# A Minibinder for a PhnB-like Domain

The surface this binder covers is made mostly of β-strands, bordered by loops and a short stretch of helix, and it mixes aromatic and aliphatic side chains with charged ones. It belongs to a PhnB-like domain-containing protein from Bacillota.

Target sequence, possibly one domain of the protein: MITPYLTFNGNCKDALNFYRAVFHCDEPKVLPYGDYMPEGSKTPPELLRTWVMHAEMVICGTNVWFADEAAPPKNGDNIKLTATVPTGKEATAIFDTLCAGGEVTLPPTETFYSVFHAAVTDKFGVNWNVVAEEMPKQVEG

The binder has 76 residues and meets this surface with two helices and the loop between them.

Starting sequence: HETPGERAAREALMRKIEATAVRIFLILLARLELSNYQPRHRFLAARYMKYSEEKDDAGLRAVYRALRELEAEVSQ

Here is the predicted structure of the unmutated complex.
């Protein structure tokens, strides 16, 4: 088993809320940093109250891990998450919200294997394919 | 069946784990040259969530020991 592990630099909670809304996920399991403040701590700004120590959310049937890291992430383009959903209607609805604030890298298109394939680097720098299981109608069919 | 004393002991251990994890993270925020310690810290937090949900006292004690070792390393 492989578990995707998405890391952020203080905005993990925003990402969890975003993906939950995009993919209509159940409530994530979240362990925040903000439940404990060390005695006499000279902490960085109150940012840690919203920072995520560890979280887990099921996206399209896959458990995904989330956390805030001390260093900013370095996003590349060589890893993609593929969200496969039953219908073109579902794929369209997901992609329309997923691409908000991001950069579309493949505009929605019909292919021989799907009524809907699109790709985006979302506003958090995560790379996605969105693909419908629904096949184009066969003429000979 | 868990006794009230066993539950209280687990809850006290969980607070110690969380406090230690926060102290480590504050050090890592202040000293980004220590970024090589981040994978250990993150995975210990993941194990903590797992063992706390399972009420696995031995797992929680192991996570606490590992966090104390990590804190000692990053505080050097």

All structures and binding effects here are computed, and would need experiments to confirm them. Each mutant carries substitutions in the binder and is compared with the reference, the best design so far, beginning with the starting sequence.

## The connecting loop and helix 2

Does the branching of a loop side chain matter, as in L32->I?

Result: Predicted binding is about the same, and the reference stays. Leucine lies against target A70 and A71, whereas isoleucine finds no lasting partner, suggesting that this contact contributes little.

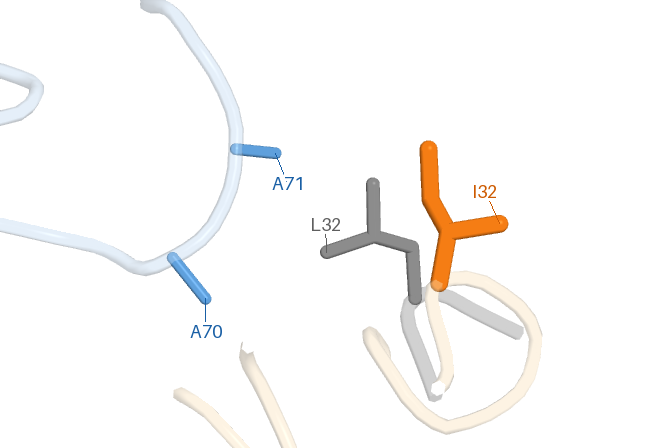
L32->I near target A70 and A71, with the old side chain gray, the new one orange and target residues blue. In every panel, a dashed line is a polar contact in that particular model; some don't hold up in repeat predictions, and the text doesn't count them.

Can one polar residue stand in for another on helix 2, with H41->Q?

Result: The mutant underperforms badly in silico. Histidine rests against target Y33, which glutamine only grazes. Binder F25, L29 and L32 also lose their respective contacts with target E69, W51 and A70, so the flat ring may help seat the surrounding patch.

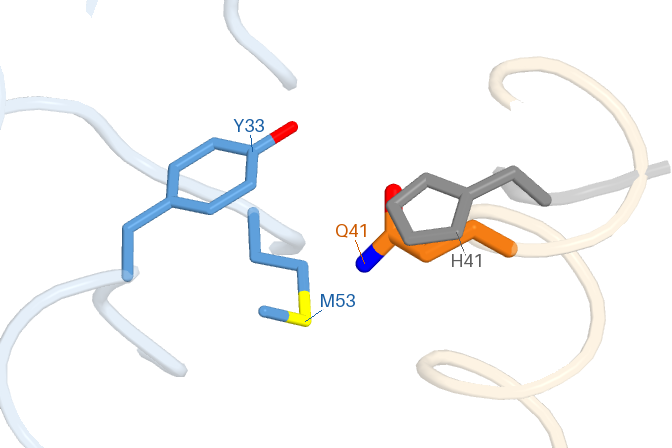
H41->Q beside target Y33 and M53.

What happens when A45->T adds a little bulk to helix 2?

Result: The model sees no real difference, so alanine stays. Both residues touch target M53, and there appears to be room for threonine's short branch.

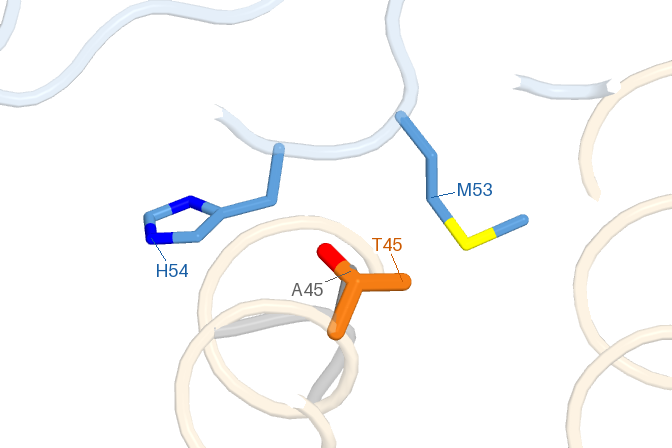
A45->T with target M53 and H54.

And a longer side chain at the same place, A45->Q?

Result: Predicted binding is much weaker. Glutamine meets target H54 instead of M53, while binder F25 loses target E69 and A70, and binder L32 loses target A71. A long polar group probably cannot fit here without shifting the binder.

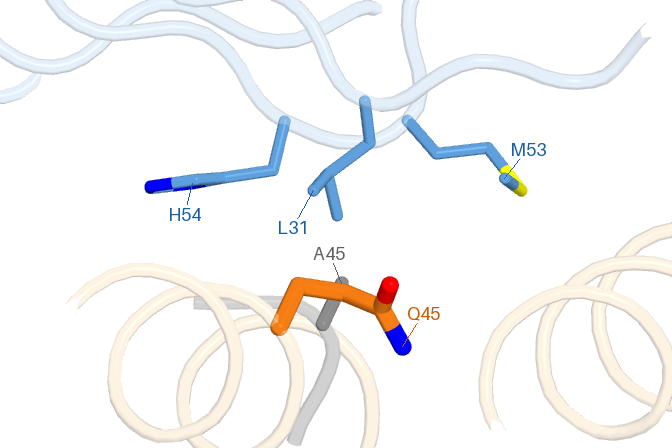
A45->Q among target L31, M53 and H54.

What does removing a hydroxyl from helix 2 do, in Y48->F?

Result: This mutant outperforms the reference in silico and takes its place. Either ring lies against target L31, so the contacts do not explain the gain, although a wholly nonpolar ring may suit a leucine neighbour better.

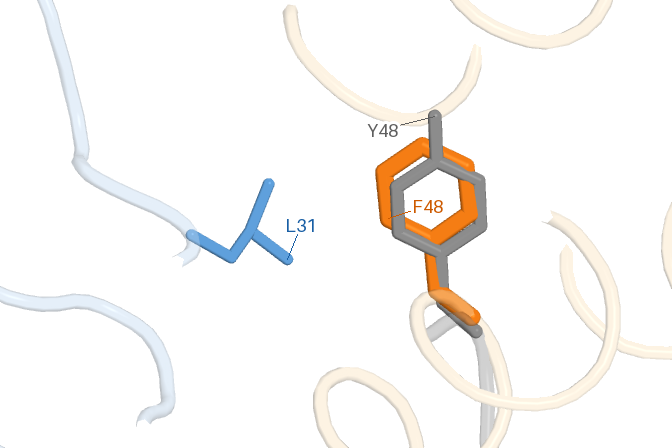
Y48->F next to target L31.

## The contact faces of both helices

Suppose both helices gain bulk, through A21->F on helix 1 and F43->W on helix 2?

Result: Predicted binding holds level, and neither substitution is kept. Position 21 still touches target M53 and position 43 target W65, while binder V22 picks up target L48. The larger rings seem to be accommodated without net benefit.

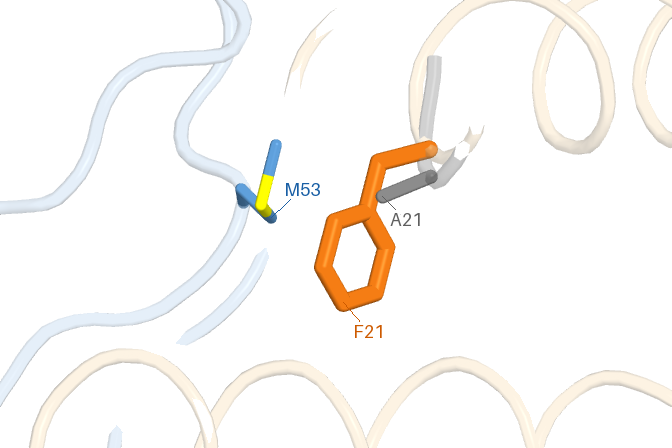
A21->F against target M53.

How does a flexible chain fare in place of a helix 1 ring, with F25->M?

Result: By the model, the mutant is far less likely to bind. Phenylalanine sits among target Y33, L48, W51, E69 and A70, and with methionine the binder cannot be placed reliably. In this reference, the rigid ring may be needed to hold helix 1 in position.

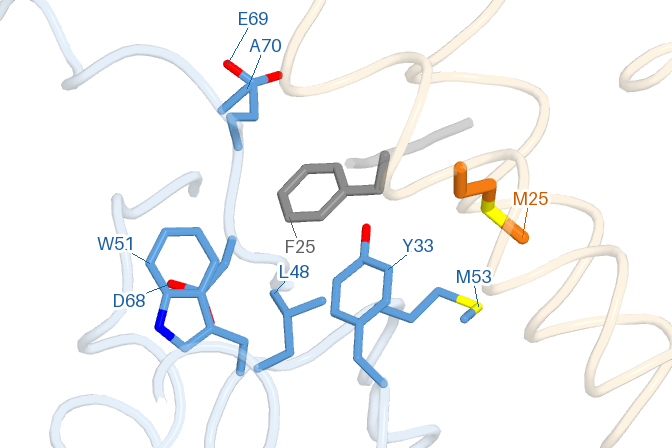
F25->M laid onto the earlier design's pose, among target Y33, L48, W51, E69 and A70.

What follows when E18->H exchanges an acid on helix 1 for an imidazole ring?

Result: Predicted binding is stronger, and H18 joins F48 in the reference. Glutamate touched only target Y36. Histidine hydrogen-bonds to the backbone of target P32 and Y33 and nestles against target Y33, Y36 and M53. A ring that both packs and hydrogen-bonds plausibly anchors the helix, outweighing the lost contact between binder V22 and target Y36.

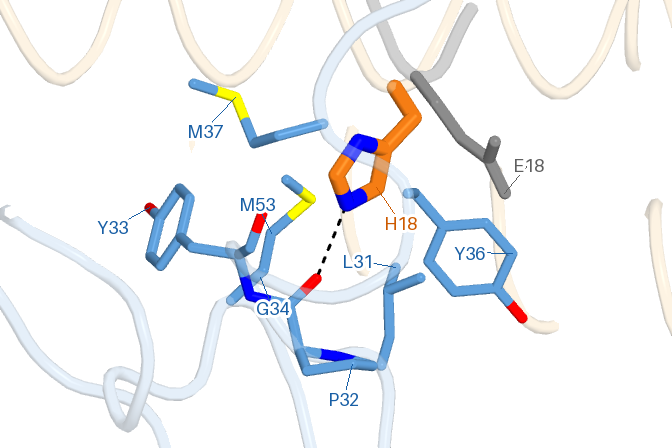
E18->H with target P32, Y33, Y36 and M53.

What does a proline do within helix 2, as in A46->P?

Result: The two designs are roughly tied in silico, and alanine is retained. Proline keeps the contacts with target H54 and W65, and binder A45 now reaches that histidine too. Proline usually strains a helix, but no net cost shows here.

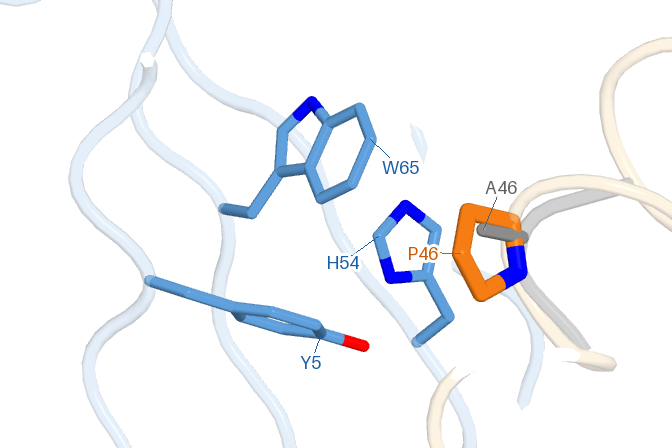
A46->P near target Y5, H54 and W65.

What if F25->M on helix 1 is paired with F43->M on helix 2?

Result: The pair outperforms the reference in silico, and both are carried forward. M25 keeps the ring's partners, target Y33, L48, W51, E69 and A70. M43 stays on target W65, and binder R42 gains target T7.

Neither substitution can take the credit alone. F25->M was very costly earlier, but it now has both H18 and M43 for company, and either might steady the binder enough for a flexible chain to serve. A substitution's effect can depend on the rest of the sequence.

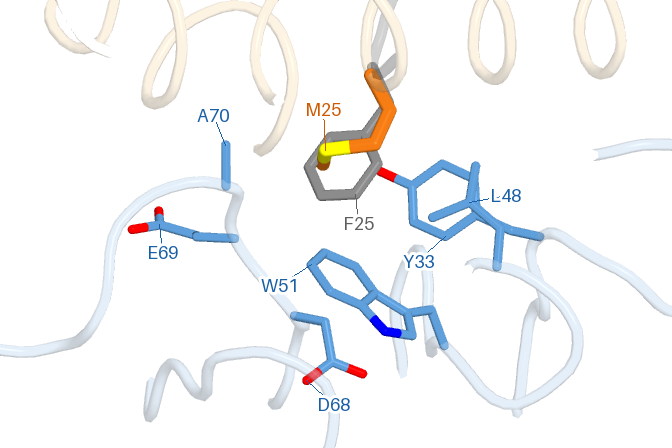
F25->M surrounded by target Y33, L48, W51, E69 and A70.

How does helix 2 respond when R42->L trades a charge for a hydrophobic group?

Result: Binding is predicted to be far weaker. Arginine forms a salt bridge with target E69 and lies along target Y5, T7 and A67. Leucine touches only Y5 and E69, with no charge pairing, and binder M25 loses target A70. Both charge and reach probably matter.

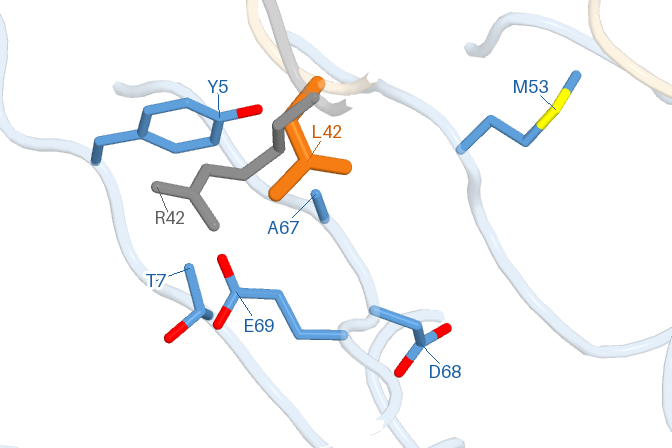
R42->L with target Y5, T7, A67 and E69.

## Along helix 1 and across the strands

What comes of trimming another arginine, with R15->A?

Result: The model rates this mutant much less likely to bind. Arginine had no persistent contact with the target, and alanine merely brushes target Y36, so direct contacts explain little. Binder H18 does lose target M53, which hints at an indirect effect.

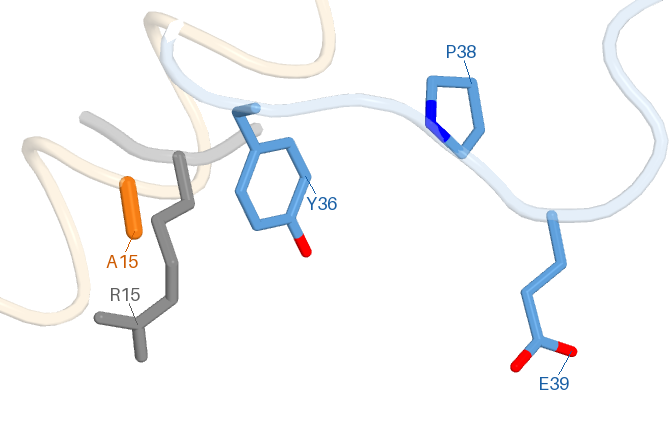
R15->A near target Y36, P38 and E39.

What about H18->I on helix 1 together with M49->E on helix 2?

Result: The mutant underperforms by a wide margin in silico, with no dependable binding arrangement. Isoleucine's side chain cannot make histidine's hydrogen bonds to the target backbone. Glutamate puts a charge where methionine lay across target K29, V30, L31, H54 and the acidic E56. Either change, or both, could be responsible.

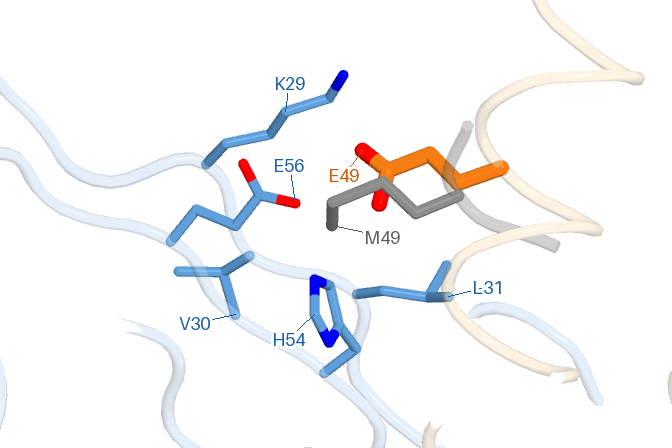
M49->E with target K29, V30, L31, H54 and E56.

Suppose one helix 1 residue shrinks while another grows, in V22->S and L26->F?

Result: Predicted binding is weaker. Valine skimmed target Y33 and L48, whereas serine meets target Y36. Phenylalanine keeps leucine's contact with target L48 and adds target P38 and T43, and binder R23 also reaches that proline. However, binder R42 loses target T7 and A67, so the new packing may come at the expense of helix 2.

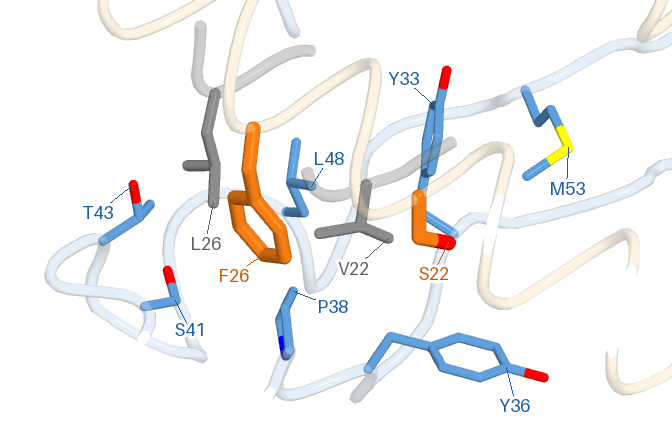
V22->S and L26->F among target Y33, Y36, P38, T43 and L48.

How is a small acid received on helix 1, with A21->D?

Result: Binding becomes far less likely, by the model, and no trustworthy placement emerges. Alanine sits against target M53. Since phenylalanine was tolerated here in an earlier double mutant, burying a charge is a likelier problem than size.

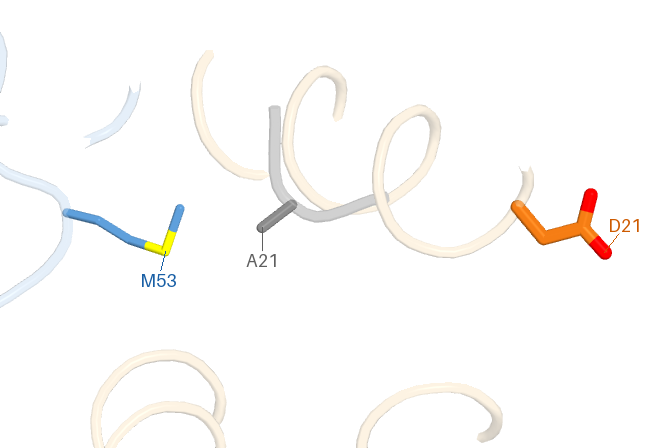
A21->D laid onto the earlier design's pose, beside target M53.

And a large aromatic residue one position along, V22->Y?

Result: In silico, the mutant falls far behind the reference. Valine only lightly touched target Y33 and L48. Tyrosine contacts target L31 and M53 and hydrogen-bonds to the backbone of target P32, but the binder now sits differently. The ring probably does not fit the original arrangement.

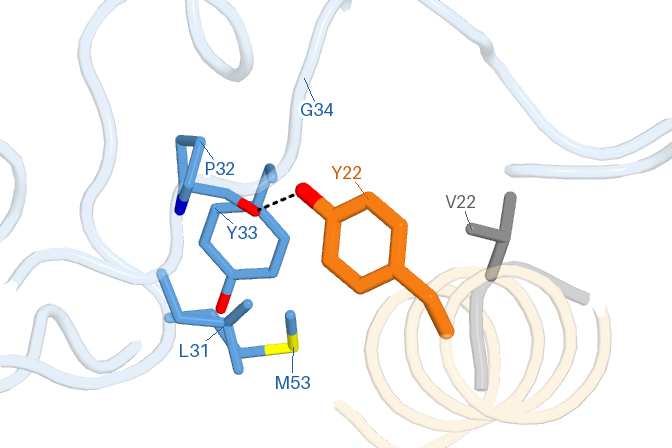
V22->Y with the old binder laid onto the new pose, near target L31, P32 and M53.

## Toward either end of helix 2

Does the shape of a hydrophobic side chain matter in M49->V?

Result: Predicted binding weakens sharply, and the model cannot settle on a position for the binder. Methionine stretches over target K29, V30, L31, H54 and E56. Valine is probably too short to span these strands, and its branching is also less favorable in a helix.

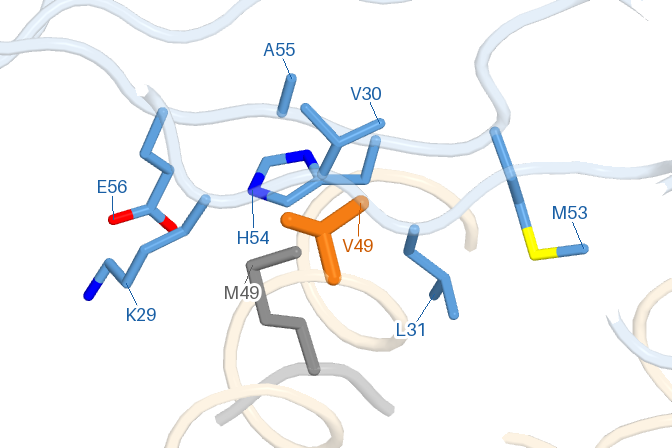
M49->V laid onto the earlier design's pose, with target K29, V30, L31, H54 and E56.

What happens when Q38->E turns an amide into an acid of similar size?

Result: The mutant underperforms in silico. Glutamine rests against target E69, while glutamate hardly reaches it, consistent with repulsion between like charges. Binder R42 gains hydrogen bonds to target Y33 and the backbone of target M53, but loses target T7.

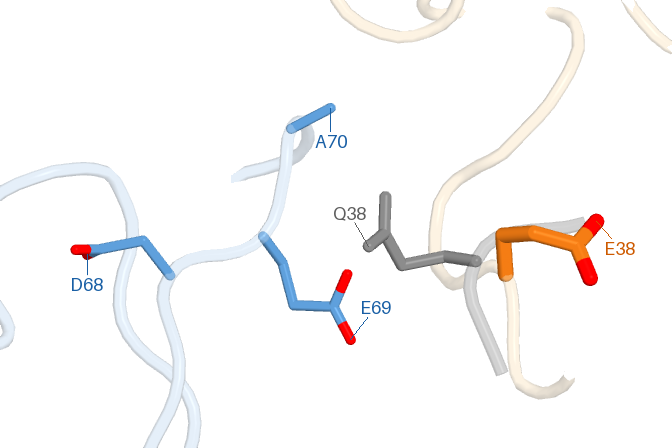
Q38->E beside target D68, E69 and A70.

## The whole interface

The best design overall carries E18->H, F25->M, F43->M and Y48->F. Its predicted binding is much stronger than that of the start, and its interface is modelled with confidence.

Final sequence: HETPGERAAREALMRKIHATAVRIMLILLARLELSNYQPRHRMLAARFMKYSEEKDDAGLRAVYRALRELEAEVSQ

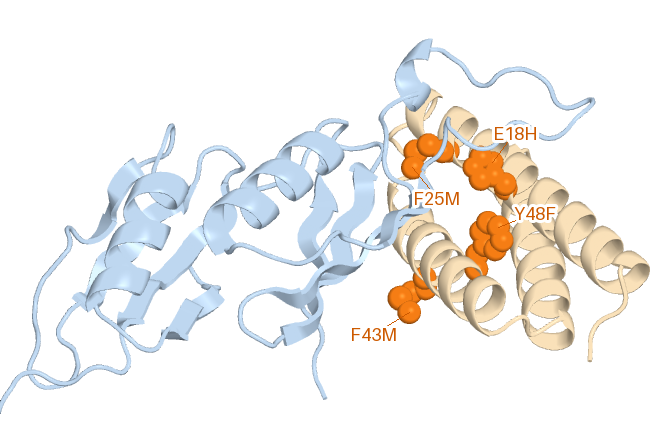
The final complex, with the target pale blue, the binder pale orange and side chains that differ from the start as orange spheres.

On helix 1, the predictions favor histidine at position 18, hydrogen-bonding to the backbone of target P32 and Y33, and a nonpolar residue at 21 against target M53. Position 25 calls for a hydrophobic side chain among target Y33, L48 and W51, though methionine was favored only alongside binder H18 and M43. Binder R15 is worth keeping despite its lack of a stable contact.

On helix 2, they favor neutral glutamine at 38 and arginine at 42 beside target E69, with histidine at 41 against target Y33. Position 45 is best kept small. Nonpolar side chains cover the strands: methionine at 43 on target W65, phenylalanine at 48 on target L31, and a long methionine at 49 reaching from target K29 to E56.

The predictions argue against acids at binder positions 21 and 38, tyrosine at 22, glutamine at 41 or 45, and shorter side chains at 42 or 49. They favor added contacts only when the rest of the binder stays seated.